# Nanobody substitutions against an Actinomycetota short chain dehydrogenase

The binder covered a largely nonpolar surface on a short chain dehydrogenase family protein from Actinomycetota, comprising the N-terminus, the face of a helix and a neighboring β-strand. All structures and binding outcomes were computed from modeled interfaces, and none was measured.

Target sequence: MELAQKRVLITGASRGIGEALAHAFAGAGATVALVARTEGLLRTLAVELGGSAHIADLSDPGQVATLIDRVEDEVGPIDVLVNNAGIDNSTGALLTRPTTICEK

Starting nanobody (VHH): QVQLVESGGGLVQPGGSLRLSCAASGFDVRDYLMSWVRQAPGEGFEWVSSIDPSGTIYDGDSAKGRFTTSRDDAKNTLYLQMSNLQPEDTGVYYCATLGLNDDNWFEVSWGQGTQVTVSS

Co-folded model of the target and the binder:
Amino acid sequence: MELAQKRVLITGASRGIGEALAHAFAGAGATVALVARTEGLLRTLAVELGGSAHIADLSDPGQVATLIDRVEDEVGPIDVLVNNAGIDNSTGALLTRPTTICEK
Amino acid sequence: QVQLVESGGGLVQPGGSLRLSCAASGFDVRDYLMSWVRQAPGEGFEWVSSIDPSGTIYDGDSAKGRFTTSRDDAKNTLYLQMSNLQPEDTGVYYCATLGLNDDNWFEVSWGQGTQVTVSS
Repeated sequence: MELAQKRVLITGASRGIGEALAHAFAGAGATVALVARTEGLLRTLAVELGGSAHIADLSDPGQVATLIDRVEDEVGPIDVLVNNAGIDNSTGALLTRPTTICEK
Repeated sequence: QVQLVESGGGLVQPGGSLRLSCAASGFDVRDYLMSWVRQAPGEGFEWVSSIDPSGTIYDGDSAKGRFTTSRDDAKNTLYLQMSNLQPEDTGVYYCATLGLNDDNWFEVSWGQGTQVTVSS
């Protein structure tokens, strides 16, 4: 899947392997939308990568249910979701845009 | 179902070389961005390099000029050729990729890692 000009939402992005993968996707030409529970490190990373930061507590099903809509309202369509934070699908309103996958 | 197994790590002296392998199963390495990341002792994860489906390679700062990422499509295997290794390259090296779950989400998959130790 070619990532140039794609918008990638990454959960768990402020630390751990999620932060490293934010760099990897940005390095491959993706526009990153970074999601984490706390703001400080996330905003610093978003500025560094030229992306966006979105604060969400993903242990709260209400915030999970609205996450994609909130992010898309702010920055435009999300093409790829990278679920690094273990979002619970039983509460899920997170949607992918499978057209990116099918084009390959 | 998705599985990644890193290997090829070891103890080397400064200036030495290693070739790491990442054997993948349950998906085709040609279809996703494949990445090497590493974690030094007591530090966070650092992106090392990536290769995309077109074969384009993207290097982080630590890889430029010293490390070469490649992919053997027939063996479904990712490689990292490391040269001129220094003590700051010490750490656990992981390969990582996206895996599609049943809800059309991508999940990050990574292996157990392989230890690289550069010590005189």

Numbering runs sequentially along each chain rather than by an antibody scheme. Every substitution was in the binder, and each mutant was made from and compared with the reference, the best design so far.

## 1. S35->D and P53->R

S35 in CDR1 grazed target A24, and P53 in CDR2 rested against target M1. The predicted effect of replacing both was strongly negative. No reliable pose emerged. Charges may have suited these nonpolar neighbors poorly, but the two effects could not be separated.

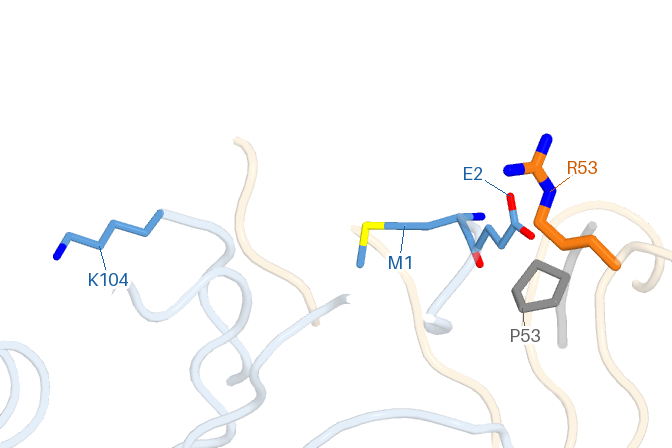
P53->R near target M1, E2 and K104, with the old side chain gray, the new one orange and target residues blue. Throughout, dashed lines are the polar contacts of just the one model drawn; the text goes by what most predictions agree on, which may be fewer bonds.

## 2. Y58->F and W105->F

Y58 in CDR2 lay against target G27 and A28, and W105 in CDR3 against target L81, N83 and T96. The pair was predicted to be neutral and was not kept. F58 preserved its contacts, while F105 retained only N83. Smaller aromatic side chains apparently sufficed.

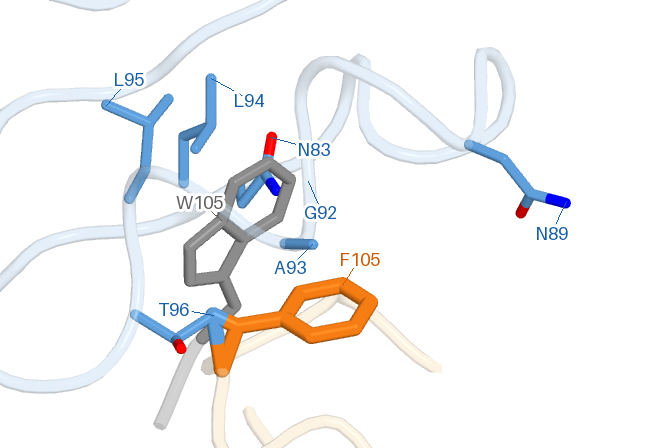
W105->F near target N83, L94, L95 and T96.

## 3. S54->R

S54 in CDR2 lightly touched target E2. Arginine was predicted to diminish binding. Although it could in principle pair with the glutamate, the mutant had no dependable pose, leaving the loss unexplained.

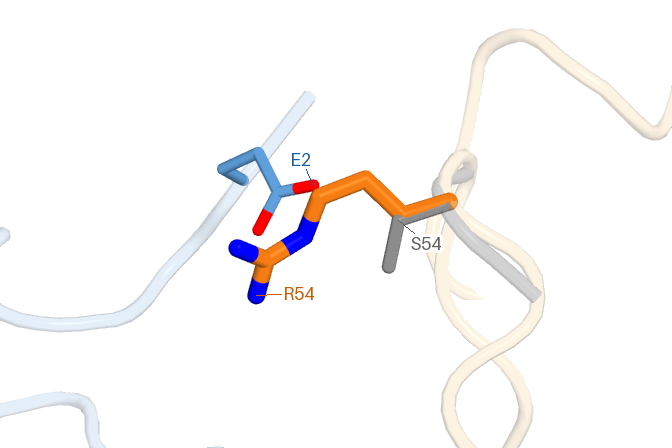
S54->R near target E2, with the mutant overlaid on the earlier pose.

## 4. S35->G

This substitution removed the side chain that brushed target A24. Predicted affinity decreased, and the binding mode became uncertain. Serine may have supported the nanobody's local structure in a way that neither glycine nor the earlier aspartate could.

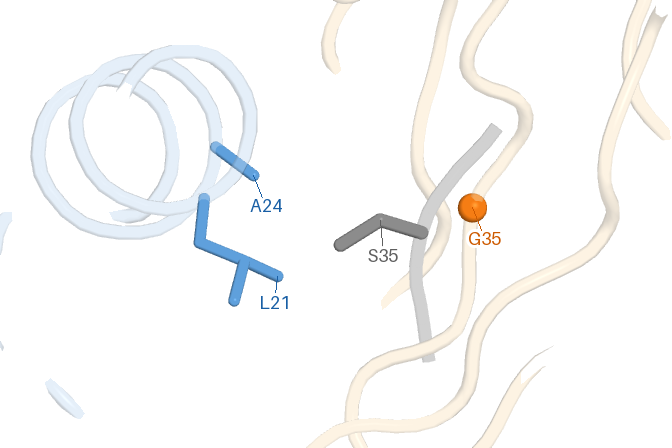
S35->G near target L21 and A24.

## 5. Y58->H

Y58 contacted target G27 and A28, at the helix end. Histidine left predicted affinity essentially unchanged and was not kept. It retained these contacts and hydrogen-bonded to the G27 backbone. The pose also shifted, bringing binder F106 against target V82 and drawing binder W105 off target L81, so gains and losses may have canceled.

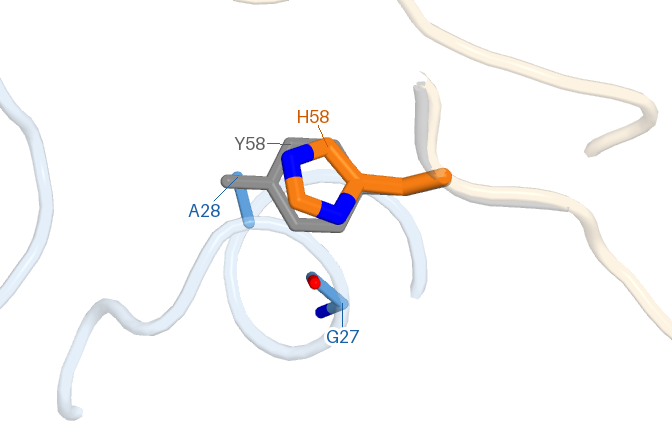
Y58->H beside target G27 and A28, with the old binder overlaid on the new pose.

## 6. R30->S, D52->L and N104->R

R30 in CDR1 and N104 in CDR3 had no persistent target contacts, while D52 in CDR2 sat near the like-charged target E2. The combination was predicted to be deleterious. It gave no trustworthy pose, and any benefit from removing the repulsion could not be assessed.

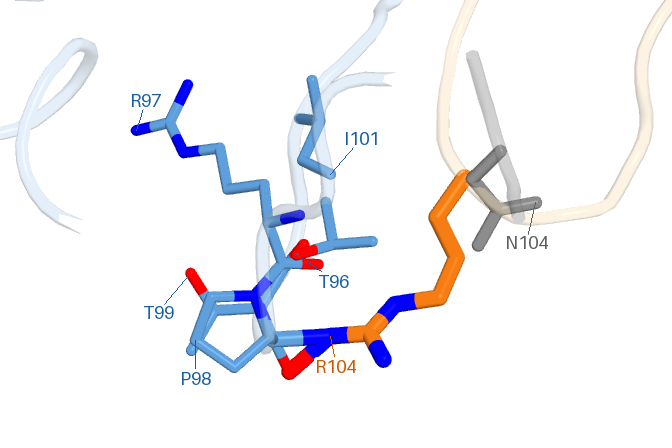
N104->R near target T96, R97, P98 and T99.

## 7. L33->R and D52->Q

L33 in CDR1 nestled against target L3, F25 and A28, and D52 lay near target E2. Predicted affinity decreased sharply. The complex could not be modeled with confidence. Burying arginine in a hydrophobic patch was a plausible cause, though glutamine may have contributed.

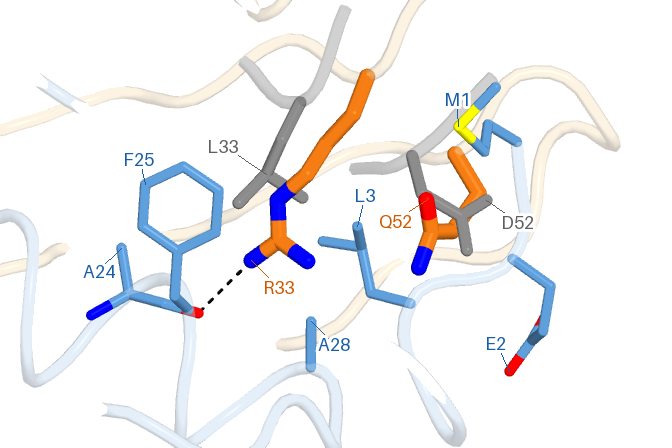
L33->R and D52->Q near target E2, L3, F25 and A28.

## 8. L33->F

Here the leucine contacting target L3, F25 and A28 became aromatic. This was predicted to boost binding, and the mutant became the reference. F33 kept those contacts and added target A24, probably filling the hydrophobic patch more completely.

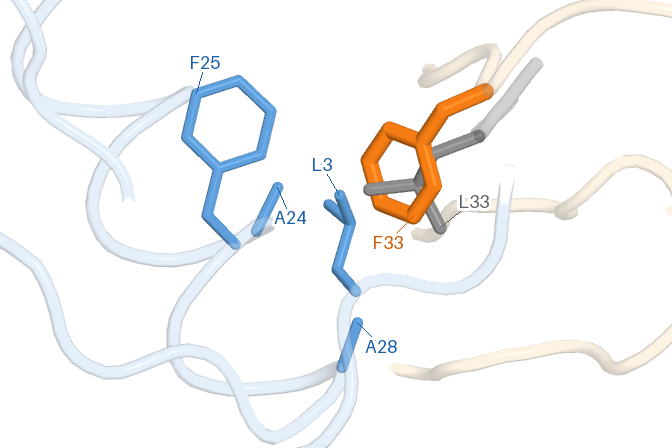
L33->F among target L3, A24, F25 and A28.

## 9. S50->G, P53->V and D102->L

In CDR2, S50 grazed target A24 and P53 met target M1; D102 in CDR3 had no stable partner. Together the substitutions were predicted to be highly deleterious. No convincing pose remained. Losing proline may have loosened CDR2, but no single change could be blamed.

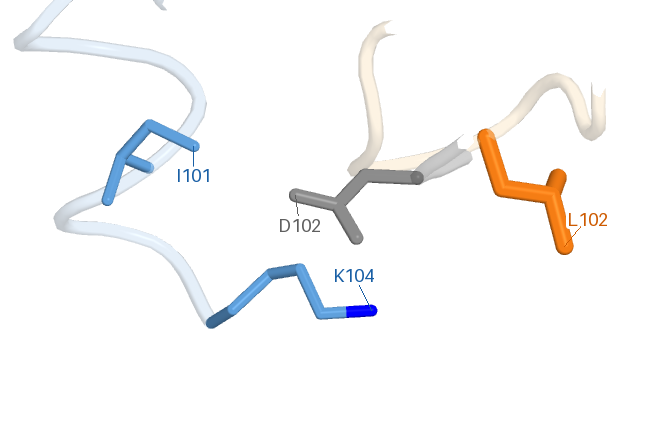
D102->L near target I101 and K104, with the mutant overlaid on the earlier pose.

## 10. W105->D

In the reference, W105 lay against target L81, N83 and L94. The predicted effect of aspartate was negative. D105 only skimmed target L95 and T96, although binder L98 gained contact with target M1. Given the earlier tolerance of phenylalanine, this position probably needed nonpolar bulk.

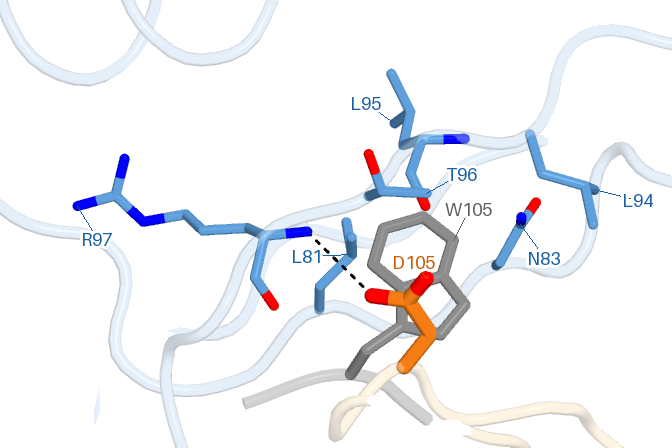
W105->D near target L81, N83, L94, L95 and T96.

## 11. F33->V

F33 spanned target L3, A24, F25 and A28. Valine was predicted to diminish binding greatly. The pose became unreliable, probably because this short, branched side chain could not reach surfaces accessible to leucine and phenylalanine.

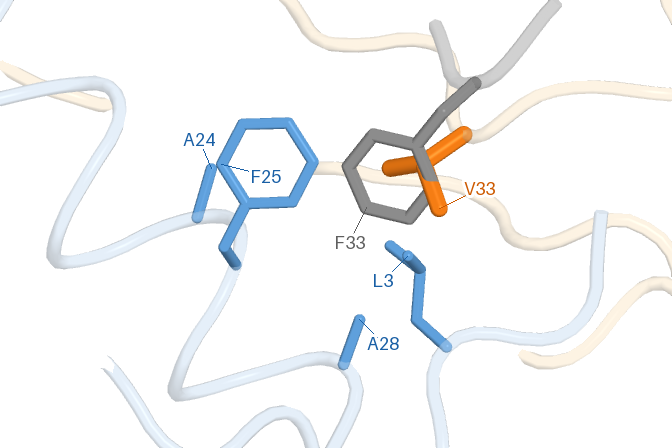
F33->V near target L3, A24, F25 and A28.

## 12. N101->R and F106->Y

Within CDR3, N101 had no lasting contact, whereas F106 touched target M1 and V80 and formed backbone hydrogen bonds with target L81 and N83. Predicted affinity increased, and both substitutions were carried forward. Y106 kept these interactions and added target V82, while R101 brushed target N83, I87 and D88. Either fuller packing or attraction to D88 could have helped.

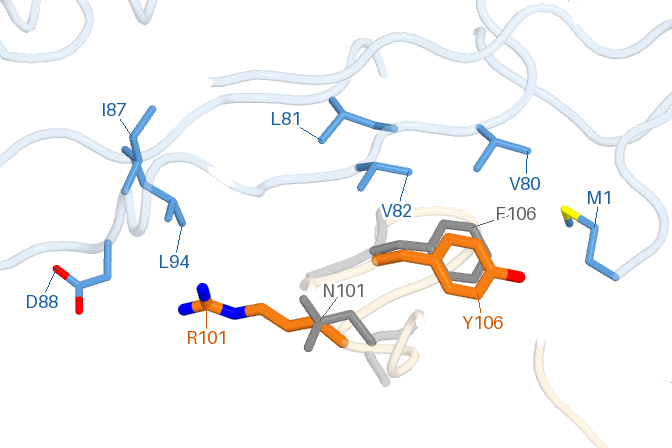
F106->Y and N101->R near target M1, V80, V82, I87 and D88.

## 13. N104->G

N104 now formed a backbone hydrogen bond with target L81. Glycine was predicted to be beneficial and joined the reference. G104 merely grazed target R97, but binder W105 gained target L9 and T11, and binder Y58 gained contact with target G27. Glycine's backbone freedom may have let the adjacent tryptophan settle more deeply.

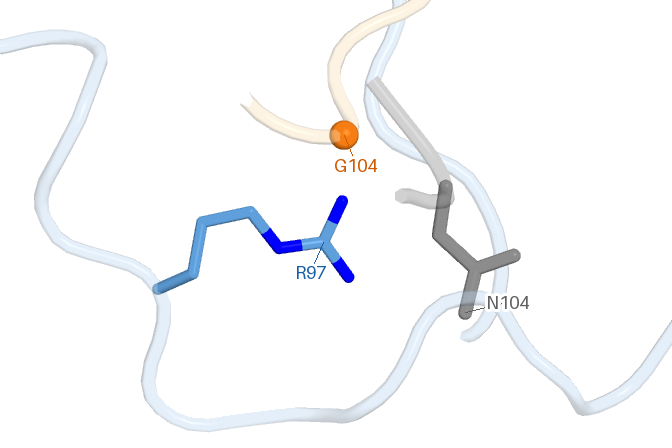
N104->G near target R97, with the old binder overlaid on the new pose.

## 14. Y32->S, Y58->F and G99->I

Neither Y32 in CDR1 nor G99 in CDR3 consistently touched the target; Y58 met target G27 and A28. The predicted effect was positive, and all three were retained. S32 grazed target M1, F58 kept its contacts, and I99 had no regular partner. The pose shifted, and binder W105 lost target L94. These contacts did not explain the gain.

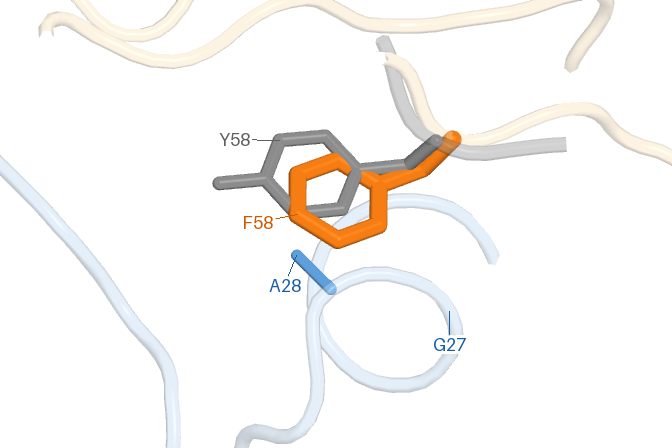
Y58->F beside target G27 and A28.

## 15. E107->L

E107 in CDR3 made marginal contact with target N83. Leucine was predicted to be neutral, so the reference stood. L107 sat more firmly against N83 in a shifted pose, but this contact seemed to add little.

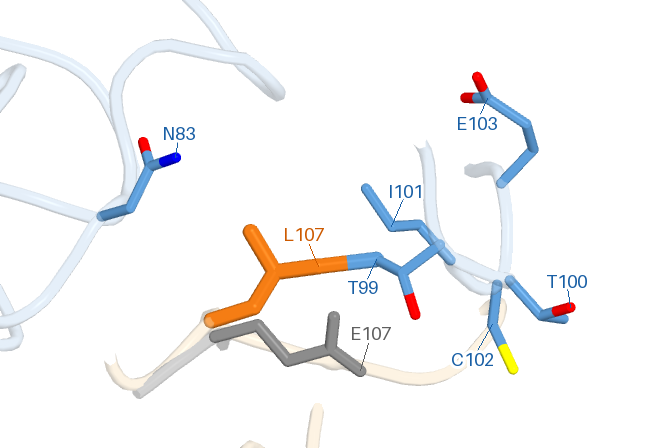
E107->L near target N83, T100 and I101.

## 16. F33->L, L98->F and Y106->N

F33 covered target L3, A24, F25 and A28, and L98 in CDR3 touched target M1, F25 and V82. Y106 contacted target M1, V80 and V82 and hydrogen-bonded to the strand backbone. Predicted affinity decreased steeply.

In the shifted pose, L33 kept only F25, F98 exchanged M1 for V80, and N106 lost the strand and met target P98. Binder W105 left target L9 and T11, binder L100 reached M1, and binder D52 moved away from target E2. Reverting position 33 likely hurt, as mutant 8 suggested, and the lost strand pairing may have compounded it.

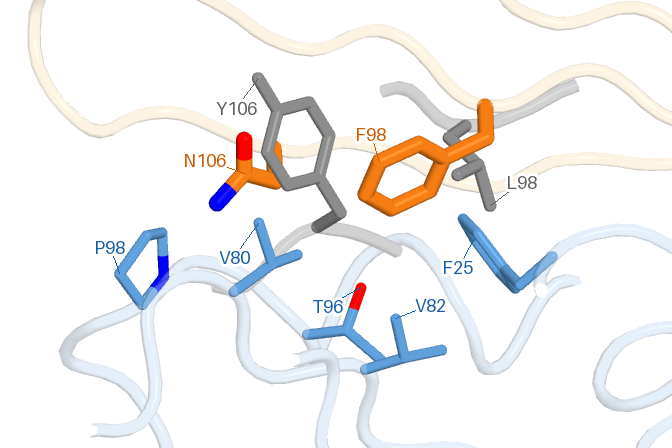
Y106->N and L98->F near target F25, V80, V82 and P98, with the old binder overlaid on the new pose.

## 17. E107->M

The glutamate brushing target N83 was replaced with methionine. Predicted affinity hardly changed, and the reference was retained. The pose shifted, but M107 still only grazed N83, consistent with a peripheral position.

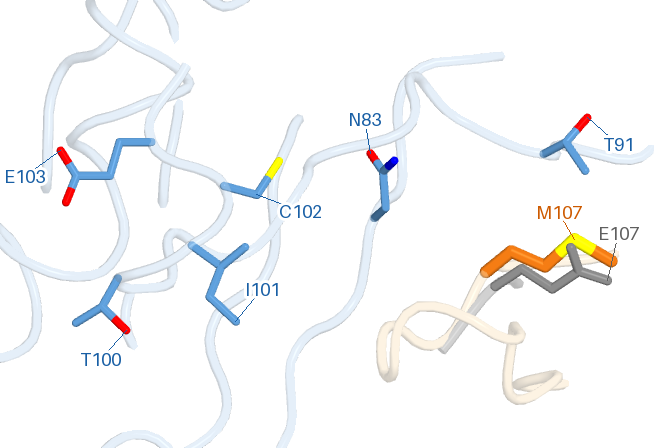
E107->M near target N83, T100 and I101.

## The best design and the target's preferences

Mutant 14 was best overall, with a confidently modeled interface and much higher predicted affinity than the start. It carried Y32->S, L33->F, Y58->F, G99->I, N101->R, N104->G and F106->Y.

Final sequence: QVQLVESGGGLVQPGGSLRLSCAASGFDVRDSFMSWVRQAPGEGFEWVSSIDPSGTIFDGDSAKGRFTTSRDDAKNTLYLQMSNLQPEDTGVYYCATLILRDDGWYEVSWGQGTQVTVSS

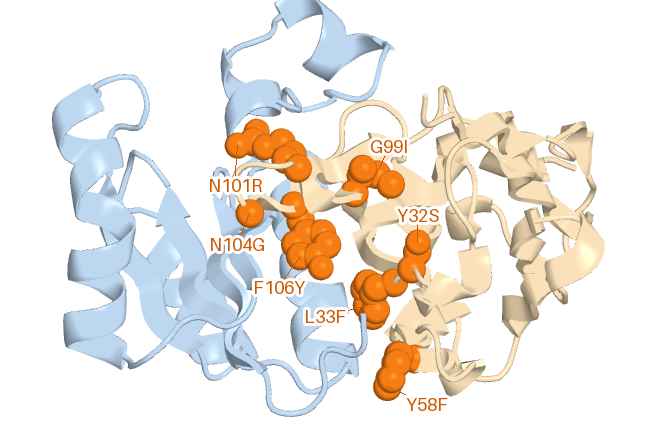
The final complex, with the target pale blue, the binder pale orange and side chains differing from the start as orange spheres.

The predictions favored broad hydrophobic coverage combined with backbone pairing. At binder position 33, phenylalanine best suited the patch of target L3, A24, F25 and A28. In CDR3, they favored glycine at 104, an aromatic at 105 against the target strands, and an aromatic at 106 whose backbone paired with target L81 and N83. Binder L98 bridged target M1, F25 and V82. Framework residues V37, F45, W47 and W110 covered the target helix but were never varied.

Binder position 58 accepted several rings, and 107 tolerated charged or nonpolar side chains. The predictions disfavored valine at 33, aspartate at 105, glycine at 35 and arginine at 54. They also argued against charge at 33 or 35 and against replacing P53 or the aromatic at 106, although those changes were tested only in combinations.